A glutamate sits among valines, alanines and isoleucines on the β-sheet of the target, the ribosome-associated translation inhibitor RaiA from Gemmatimonadetes. A 94-residue minibinder meets that glutamate with the start of its first helix and lays its fifth helix across the sheet. Every structure and binding outcome here is computed, and none comes from a measurement.

Target sequence: MRTIVTARNTDVSDIREIIEARFTNLTRFEPRASKAEIVFTGEKTQVRAAAVISVDRARPVHGEAAGPDARTALDRLADKLGNQLRRNHDRYNEHSAPPMDELFGNPFEAGGEAG

Starting binder: EVSVTDIVFDILKNLSPKQRARFKRVARKLSDIYFPEELDEEEIEEPLEEVDLDDPAVMLFLRRAKKNGMSKEYALPMLGIIYRLFFPDEDELQ

Modelled complex:
């Protein structure tokens, strides 16, 4: 996944590799995640982080989070985006591949006898 | 790669104060639509169709984003991010 990191009023150079690694790790939930733009903003009492992730041939995911420092904001943001990617990926699989129950009239309810 | 942040700031530099205020209003509404955690449940959700995407600066933004390979579905939430992170209280300075 390509990442673009912008920071305003805060220095994230010391965690840039962590930012890139955390976002690249999100592709394990959705391999079609191809690009992200991440913005960190320093505020008086917190750091805010927000991002949009492009997913090939699908809707992007987006989120924001805050923390007392950039690392905490990053961790919270990545968790939110990961949950969205996982949820969206499951929805794709449900619509693209009908549930086995619908296709076979609950063959697994009889599985105790076949087992 | 060109960022949405770069596109937004380049557009803002060329706007009059009145044009900038309209652009920021659109961005704020996009922030509310895409990041509703700050909205009370009593507030009416604004559908995307009620956002003035025909504003000339918004159209320019979307055209430049598309030229750089970004979809409207990517660019609009990013515009909401830019508003919240780069202009947190400009309208609140009164």
């Amino acid at each position: 996944m390509r990442t673009i990191v912008t920071a305003r009023n805060t220095d994230v150079s010391d965690i840039r590799e962590i930012i890139e690694a955390r976002f690249t790790n999100l592709t394990r939930f959705e391999p079609r995640a191809s690009k992200a733009e991440i913005v960190f903003t320093g505020e008086k009492t917190q750091v805010r982080a927000a991002a949009v992730i492009s997913v090939d041939r699908a809707r992007p995911v987006h989120g924001e989070a805050a923390g007392p420092d950039a690392r905490t904001a990053l961790d919270r943001l990545a968790d939110k985006l990961g949950n969205q990617l996982r949820r969206n990926h499951d929805r794709y699989n449900e619509h693209s591949a009908p549930p086995m129950d619908e296709l076979f009239g609950n063959p697994f309810e009889a599985g105790g006898e076949a087992g | 790669e060109v960022s949405v942040t770069d596109i937004v700031f380049d557009i803002l530099k060329n706007l009059s104060p009145k044009q900038r205020a309209r652009f920021k209003r659109v961005a704020r509404k996009l922030s509310d639509i895409y990041f509703p955690e700050e909205l009370d449940e009593e507030e009416i959700e604004e559908p995307l169709e009620e956002v003035d995407l025909d504003d000339p600066a918004v159209m320019l933004f979307l055209r430049r984003a598309k030229k750089n390979g970004m979809s409207k579905e990517y660019a609009l939430p990013m515009l909401g991010i830019i508003y919240r992170l780069f202009f947190p209280d400009e309208d609140e300075l009164q």

Each trial applies a few swaps to the incumbent, the best design so far. Swapped residues always belong to the binder, and the residues they touch belong to the target. Both chains have a Glu37, so its owner is always named.

## Trial 1: E1S + M59R

The binder's N-terminal Glu1 rests against target Ile4, while Met59, in helix 4, has no lasting contact. The predicted effect of E1S + M59R is favorable for binding, and this design becomes the incumbent.

Ser1 only grazes Arg2 and Ile4, and Arg59 finds no partner. Binder Phe86 also reaches target Thr6, but these small changes do not clearly explain the gain.

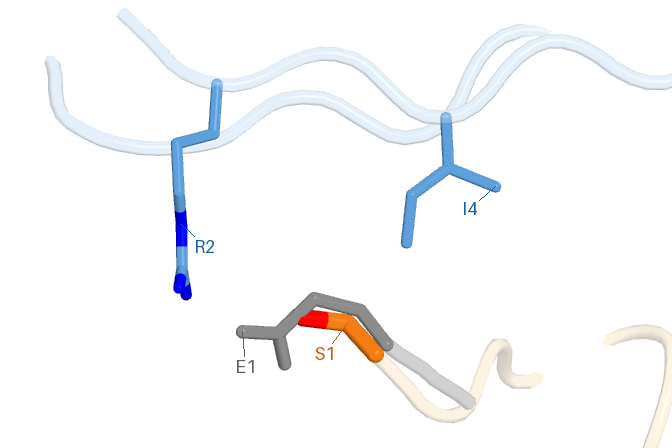
E1S beside target Arg2 and Ile4, with the old side chain gray, the new one orange and target residues blue. Dashes in these pictures mark polar contacts in a single prediction; a bond that most other predictions lack is treated as absent in the text.

## Trial 2: S1E + Y74H

Ser1 brushes Arg2 and Ile4. Tyr74, in helix 5, covers Val52, Ile53, Ser54 and Pro60 and hydrogen-bonds to the backbone of target Glu37. Once S1E + Y74H is made, the binder is predicted to grip far more loosely than the incumbent does.

Glu1 forms a salt bridge with Arg2, but His74 manages only contact with Val52 and a hydrogen bond to Ser54. The smaller ring probably gives up valuable coverage of the sheet.

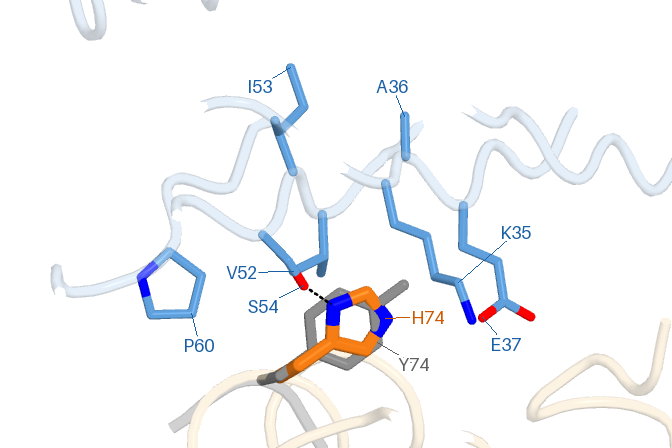
Y74H near target Glu37, Val52, Ile53, Ser54 and Pro60.

## Trial 3: V2Y + Y34Q + L85I

Val2 skims Ile4 and Lys35, and Tyr34 in helix 2 leans on His62 with a backbone hydrogen bond. Leu85 in helix 5 touches Val39 and Thr41, its backbone bonding to the latter. Relative to the incumbent, the swaps seem to strongly disfavor complex formation in the model.

Tyr2 gains a backbone bond to Lys35 and Ile85 reaches Arg8, but the Thr41 bond disappears. Gln34 leaves the target, and binder Phe35 loses Gly63 and Glu64. Any of these losses could contribute.

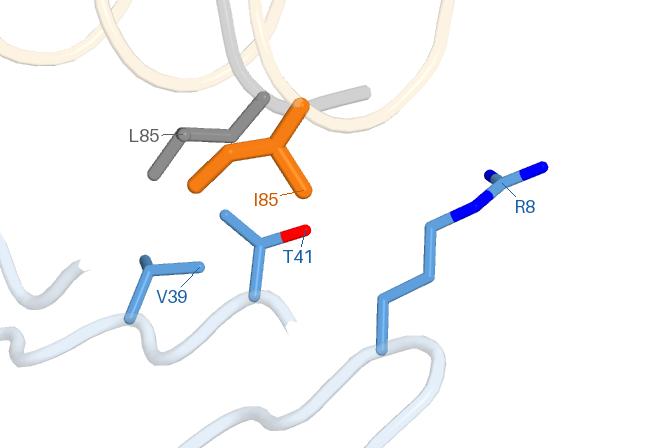
L85I with target Arg8, Val39 and Thr41, the old binder overlaid on the new pose.

## Trial 4: S1Y + P77L + R84P

Ser1 lies lightly against Arg2 and Ile4. In helix 5, Pro77 touches Val52 and His62, and Arg84 forms a salt bridge with Glu64 near the like-charged Arg48. Against the incumbent, this set likely loses on predicted binding, by a wide margin.

Tyr1 settles onto Arg2 and Ile4, and Leu77 adds Pro60, but Pro84 merely grazes Thr41. Proline is the natural suspect, since it removes the salt bridge and lacks the amide hydrogen a helix uses.

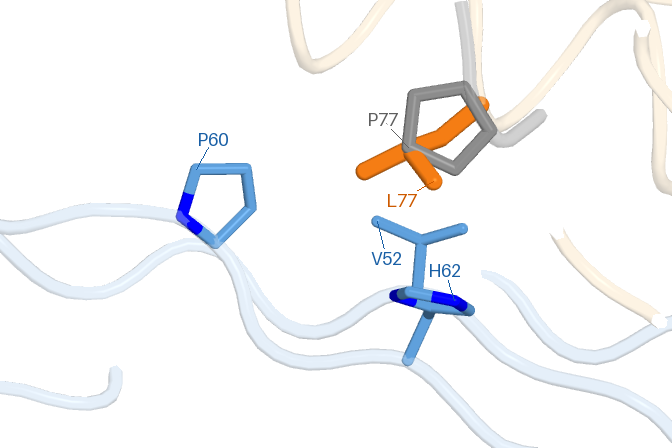
P77L beside target Val52, Pro60 and His62.

## Trial 5: S3G + P77I

Ser3, in the opening loop, touches Ile4, and Pro77 sits over Val52 and His62. The computed effect of S3G + P77I is favorable for binding, so both swaps carry forward.

Gly3 skims target Ile4 and Glu37, Ile77 keeps proline's partners, and binder Thr5 gains target Thr6. Isoleucine may fill the space better, or glycine may let helix 1 settle. The trial cannot separate these ideas.

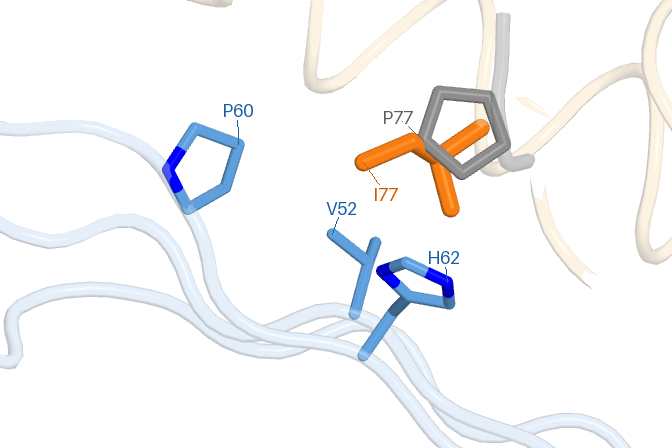
P77I beside target Val52, Pro60 and His62.

## Trial 6: G3S + I81M + F86Y

Gly3 makes only glancing contact. In helix 5, Ile81 covers Val39, Ala50 and Ala51, and Phe86 meets Thr6, Arg8 and Val39. Once these swaps are made, the binder is expected to hold the target more loosely than the incumbent does.

Ser3 returns to Ile4 and Met81 adds Val52, while Tyr86 retains only Arg8. A hydroxyl may be unwelcome beside Val39, and flexible methionine may cost more to hold still.

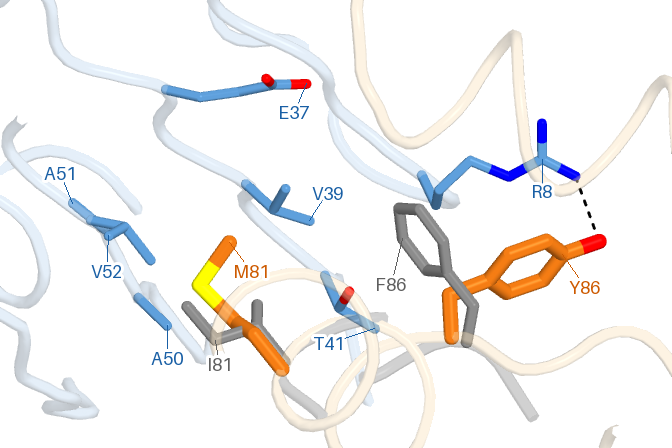
I81M + F86Y near target Arg8, Val39, Ala50, Ala51 and Val52.

## Trial 7: F9Y + F35L + Y74W

Phe9 in helix 1 brushes Arg8, loop residue Phe35 lies along His62, Gly63 and Glu64, and Tyr74 bonds to the backbone of target Glu37. Relative to the incumbent, the swaps are predicted to disfavor complex formation.

Tyr9 loses contact, and Leu35 scarcely reaches His62 and Glu64. Trp74 spreads onto target Lys35, Ala36 and Glu37 without tyrosine's hydrogen bond. Its broader surface apparently cannot repay the combined losses.

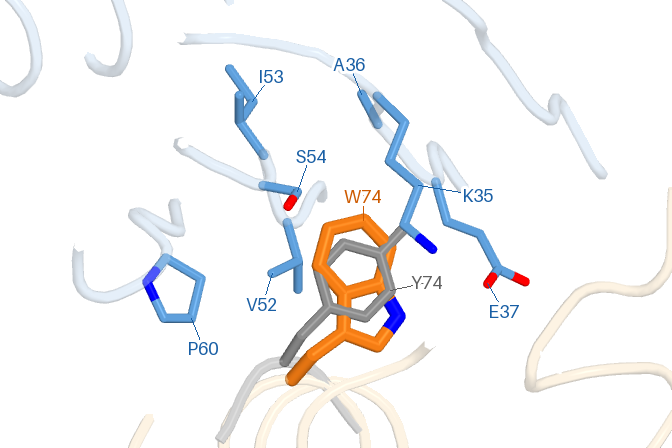
Y74W with target Lys35, Ala36, Glu37, Val52, Ile53 and Ser54.

## Trial 8: E45L + Y74H + F86I

Glu45 in helix 3 has no regular partner, Tyr74 covers the patch around Val52, and Phe86 touches Thr6, Arg8 and Val39. Against the incumbent, the trio likely ties on predicted binding, and a tie leaves the incumbent in place.

His74 touches Val52 and hydrogen-bonds to target Glu37 and Ser54. Ile86 keeps Arg8 and Val39, and Leu45 stays off the interface. Given trial 2, the other swaps may be offsetting a cost from histidine.

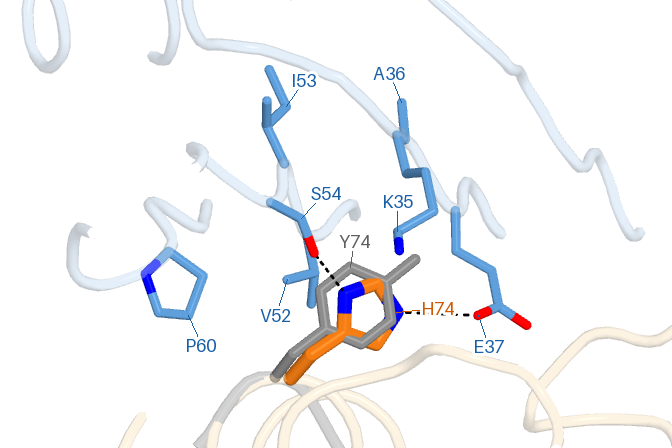
Y74H near target Glu37, Val52 and Ser54.

## Trial 9: E45L + E49K + F86I

Glu45 and Glu49 in helix 3 make no lasting contact, and Phe86 again starts against Thr6, Arg8 and Val39. The modelled effect is favorable for binding, and all three swaps enter the incumbent.

Ile86 holds Arg8 and Val39, while Leu45 and Lys49 remain unpartnered. Binder Glu37 now touches target Gly63, bonds to the Glu64 backbone and forms a salt bridge with Lys80. A less acidic helix 3 may reposition the neighboring loop, though no single swap can take the credit.

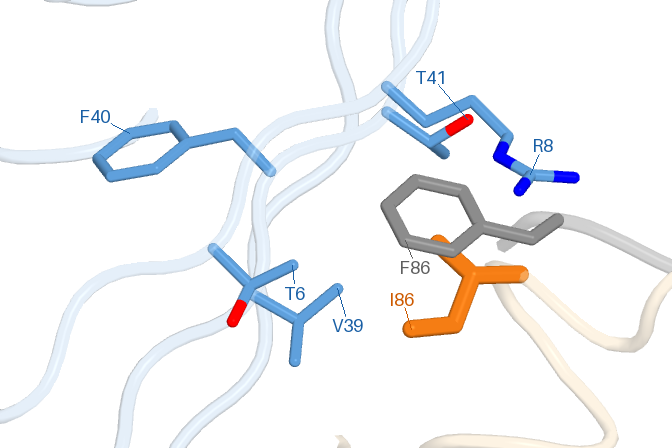
F86I among target Thr6, Arg8 and Val39.

## Trial 10: F9L + M70Y

Phe9 grazes Arg8, and Met70, in the loop before helix 5, grazes Lys35. Once F9L + M70Y is made, the binder is predicted to grip about as tightly as the incumbent does.

Leu9 loses contact, while Tyr70 rests more fully on Lys35. These peripheral changes either matter little or cancel out.

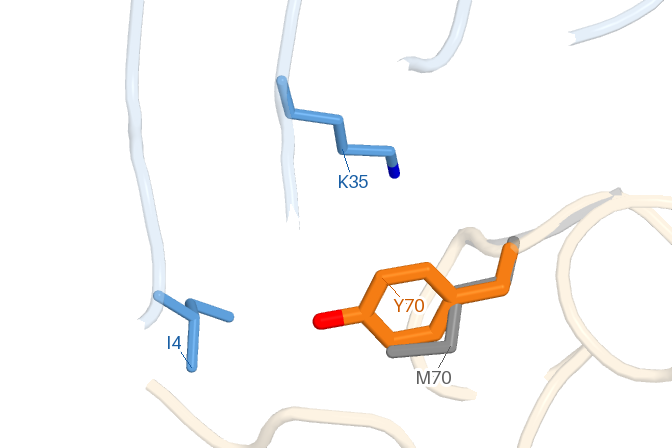
M70Y beside target Ile4 and Lys35.

## Trial 11: T5A + Y74H

Thr5 in helix 1 touches Thr6 and bonds to target Glu37 through both backbone and side chain. Tyr74 bonds to that glutamate's backbone. Relative to the incumbent, T5A + Y74H seems to disfavor the modelled complex.

Ala5 keeps Thr6 and the backbone bond but has no hydroxyl to offer. His74 bonds to target Glu37 and Ser54 yet gives up Ile53 and Pro60, and binder Glu37 loses its new partners. Reduced coverage by the ring is again a plausible cost.

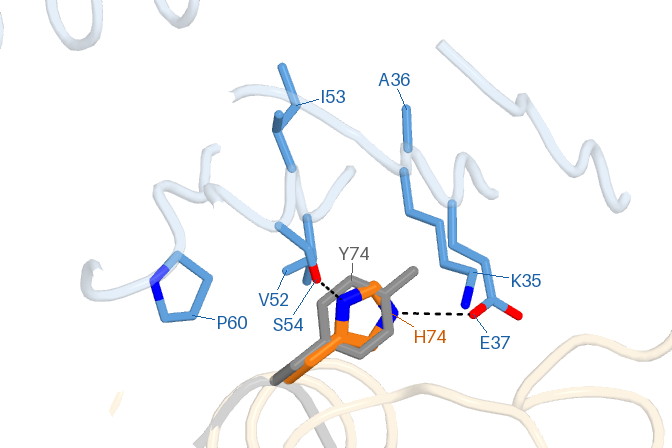
Y74H with target Glu37, Val52, Ile53, Ser54 and Pro60.

## Trial 12: F35R + R63Q

Phe35 lies along His62, Gly63 and Glu64, while Arg63 in helix 4 has no regular partner. Against the incumbent, F35R + R63Q likely ties on computed binding.

Arg35 trades the ring's contacts for a backbone hydrogen bond to His62, and Gln63 stays unengaged. Binder Glu37 loses its salt bridge to Lys80, which suggests that neither this bridge nor the ring is indispensable.

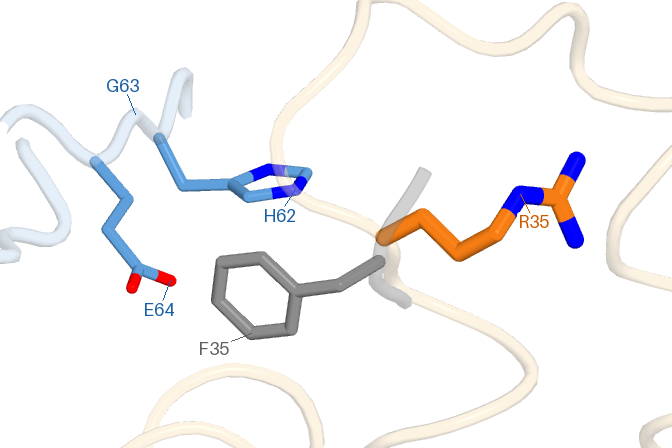
F35R beside target His62, Gly63 and Glu64.

## Trial 13: V4A + A27G + D32E

Val4 in helix 1 bonds through its backbone to target Glu37. Ala27 and Asp32 in helix 2 sit outside the interface. The predicted effect is neutral for binding.

Ala4 keeps the bond, and Gly27 and Glu32 gain no contacts. An interaction made by the backbone can survive a change of side chain, which probably explains the tolerance.

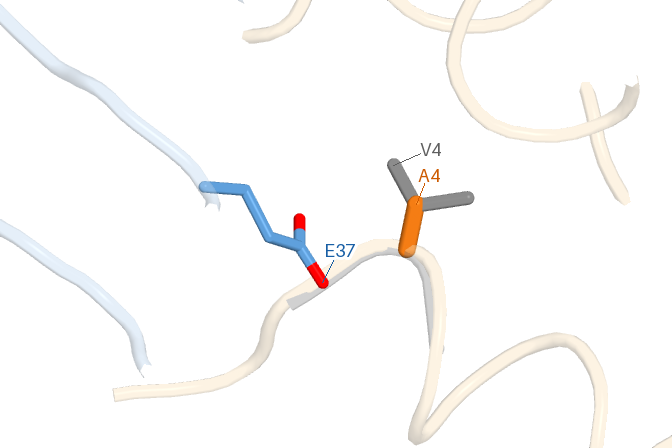
V4A next to target Glu37.

## Trial 14: Y74H + I81L

Tyr74 covers Val52, Ile53, Ser54 and Pro60, and Ile81 covers Val39, Ala50 and Ala51. Once Y74H + I81L is made, the expected grip is much looser than the incumbent's.

His74 again has a smaller footprint, despite bonds to target Glu37 and Ser54, and binder Thr5 loses its side-chain bond. Leu81 keeps isoleucine's partners. Its different branching may fit them less well and compound the loss of tyrosine, but the contacts alone do not show this.

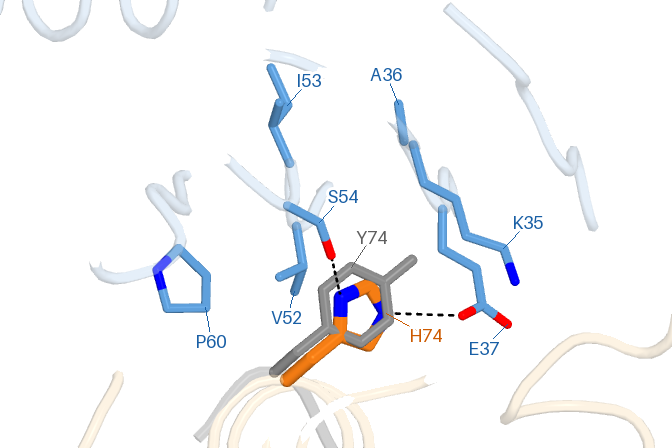
Y74H among target Glu37, Val52, Ser54 and Pro60.

## Trial 15: Y34D + E37N

Tyr34 leans on His62, and binder Glu37 engages Gly63, Glu64 and Lys80. Against the incumbent, Y34D + E37N likely ties on predicted binding.

Asp34 leaves the target, but Asn37 hydrogen-bonds to His62, Gln84 and Asn88. Binder Glu38 pairs with target Arg91, and binder Leu39 meets Asn88 and Tyr92. The loop seems to find another arrangement of similar worth.

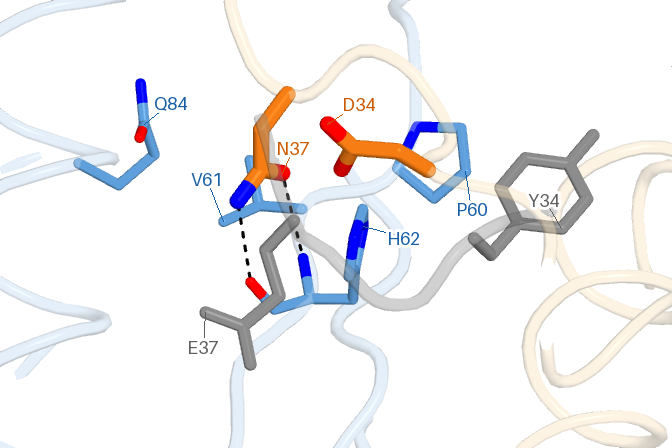
Y34D + E37N near target Pro60, Val61, His62 and Gln84, the old binder overlaid on the new pose.

## Trial 16: L48M + L53A

Neither Leu48 in helix 3 nor Leu53 in the following loop contacts the target consistently. Relative to the incumbent, L48M + L53A is predicted to disfavor complex formation.

The new residues also stay off the target, yet binder Glu37 loses Gly63, Glu64 and Lys80. The cause is presumably indirect: the leucines may support the fold that presents the binding surface.

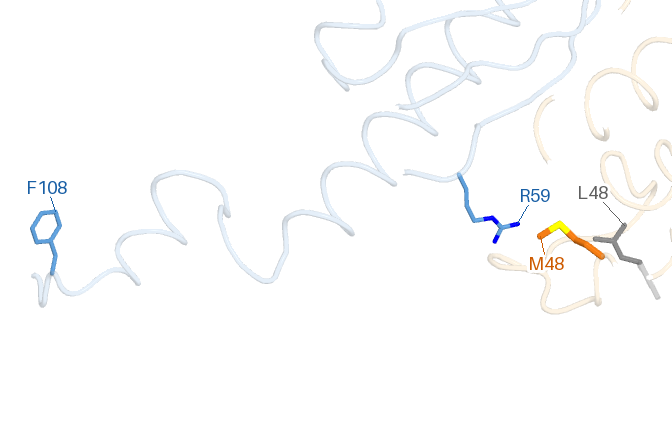
L48M with target Arg59 and Phe108.

## Trial 17: M70Y + K72L

Met70 brushes Lys35, and Lys72 in helix 5 has no regular partner. The computed effect of M70Y + K72L is neutral for binding.

Tyr70 skims target Ile4, Lys35 and Glu37, while Leu72 meets Met100, Asp101, Phe104 and Phe108. This stretch near the target's C-terminus may be too mobile to reward the added contact.

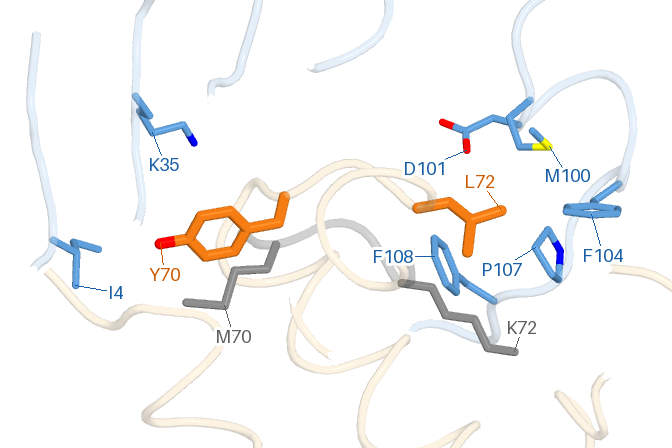
M70Y + K72L with target Lys35, Met100, Asp101, Phe104 and Phe108.

## Trial 18: E73A + Y74F

Glu73 in helix 5 touches Pro60 and forms a salt bridge with Arg59, while Tyr74 bonds to the backbone of target Glu37. Once E73A + Y74F is made, the binder is predicted to grip far more loosely than the incumbent does.

Ala73 keeps Pro60, and Phe74 still covers Val52, Ile53 and Ser54, but the salt bridge and hydrogen bond vanish and the binder shifts on the target. Those polar links probably help position helix 5, though their separate shares are unknown.

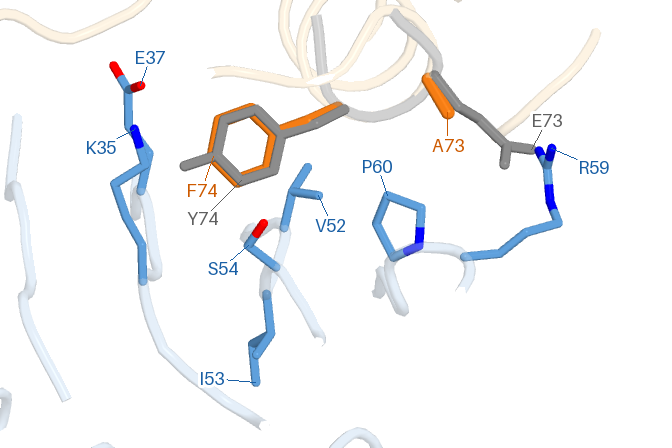
E73A + Y74F near target Glu37, Val52, Ser54, Arg59 and Pro60.

## Trial 19: T5D + M70Y

Thr5 touches Thr6 and hydrogen-bonds to target Glu37, while Met70 grazes Lys35. Relative to the incumbent, T5D + M70Y seems to leave modelled complex formation unaffected.

Tyr70 rests on Lys35. Asp5 keeps the backbone bond and gains a hydrogen bond to Thr6, but it brings negative charge close to target Glu37. The new bond and the repulsion may cancel.

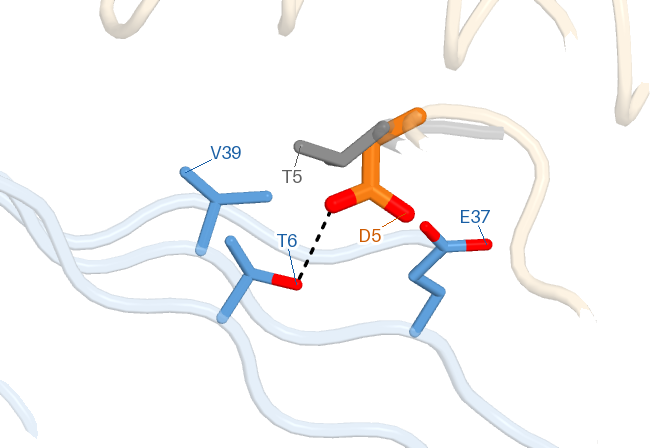
T5D beside target Thr6, Glu37 and Val39.

## The resulting design

The best design overall comes from trial 9 and carries E1S + S3G + E45L + E49K + M59R + P77I + F86I. It is predicted to bind far better than the starting binder, with a confidently modelled interface.

Final binder: SVGVTDIVFDILKNLSPKQRARFKRVARKLSDIYFPEELDEEEILEPLKEVDLDDPAVRLFLRRAKKNGMSKEYALIMLGIIYRLIFPDEDELQ

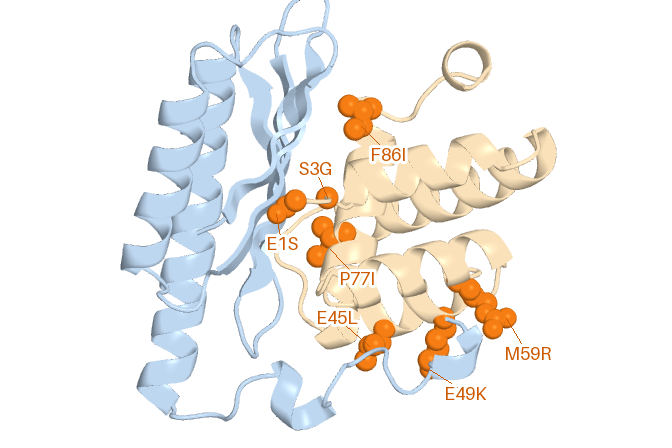
The final complex, with the target pale blue, the binder pale orange and side chains that differ from the start as orange spheres.

The predictions favor a helix that lays nonpolar side chains across the target's sheet. Binder Ile77, Met78, Ile81, Leu85 and Ile86 cover the surface around target Val39, Ala50, Val52 and His62. Isoleucine appears to suit positions 77, 81 and 86, although every swap there had companions.

They also favor tyrosine at binder position 74, where it combines a broad ring with a hydrogen bond to the backbone of target Glu37. No design with histidine, tryptophan or phenylalanine there improves on its incumbent. Polar links frame this core: binder Glu73 pairs with target Arg59, binder Arg84 with target Glu64, and the backbone at binder positions 4 and 5 with target Glu37.

The models allow more freedom at binder positions 4, 35, 37 and 70, and show no net reward for reaching the target's C-terminal stretch. They argue against proline late in helix 5, against stripping the polar groups from positions 73 and 74 together, and against treating binder Leu48 and Leu53 as expendable just because they lie outside the interface.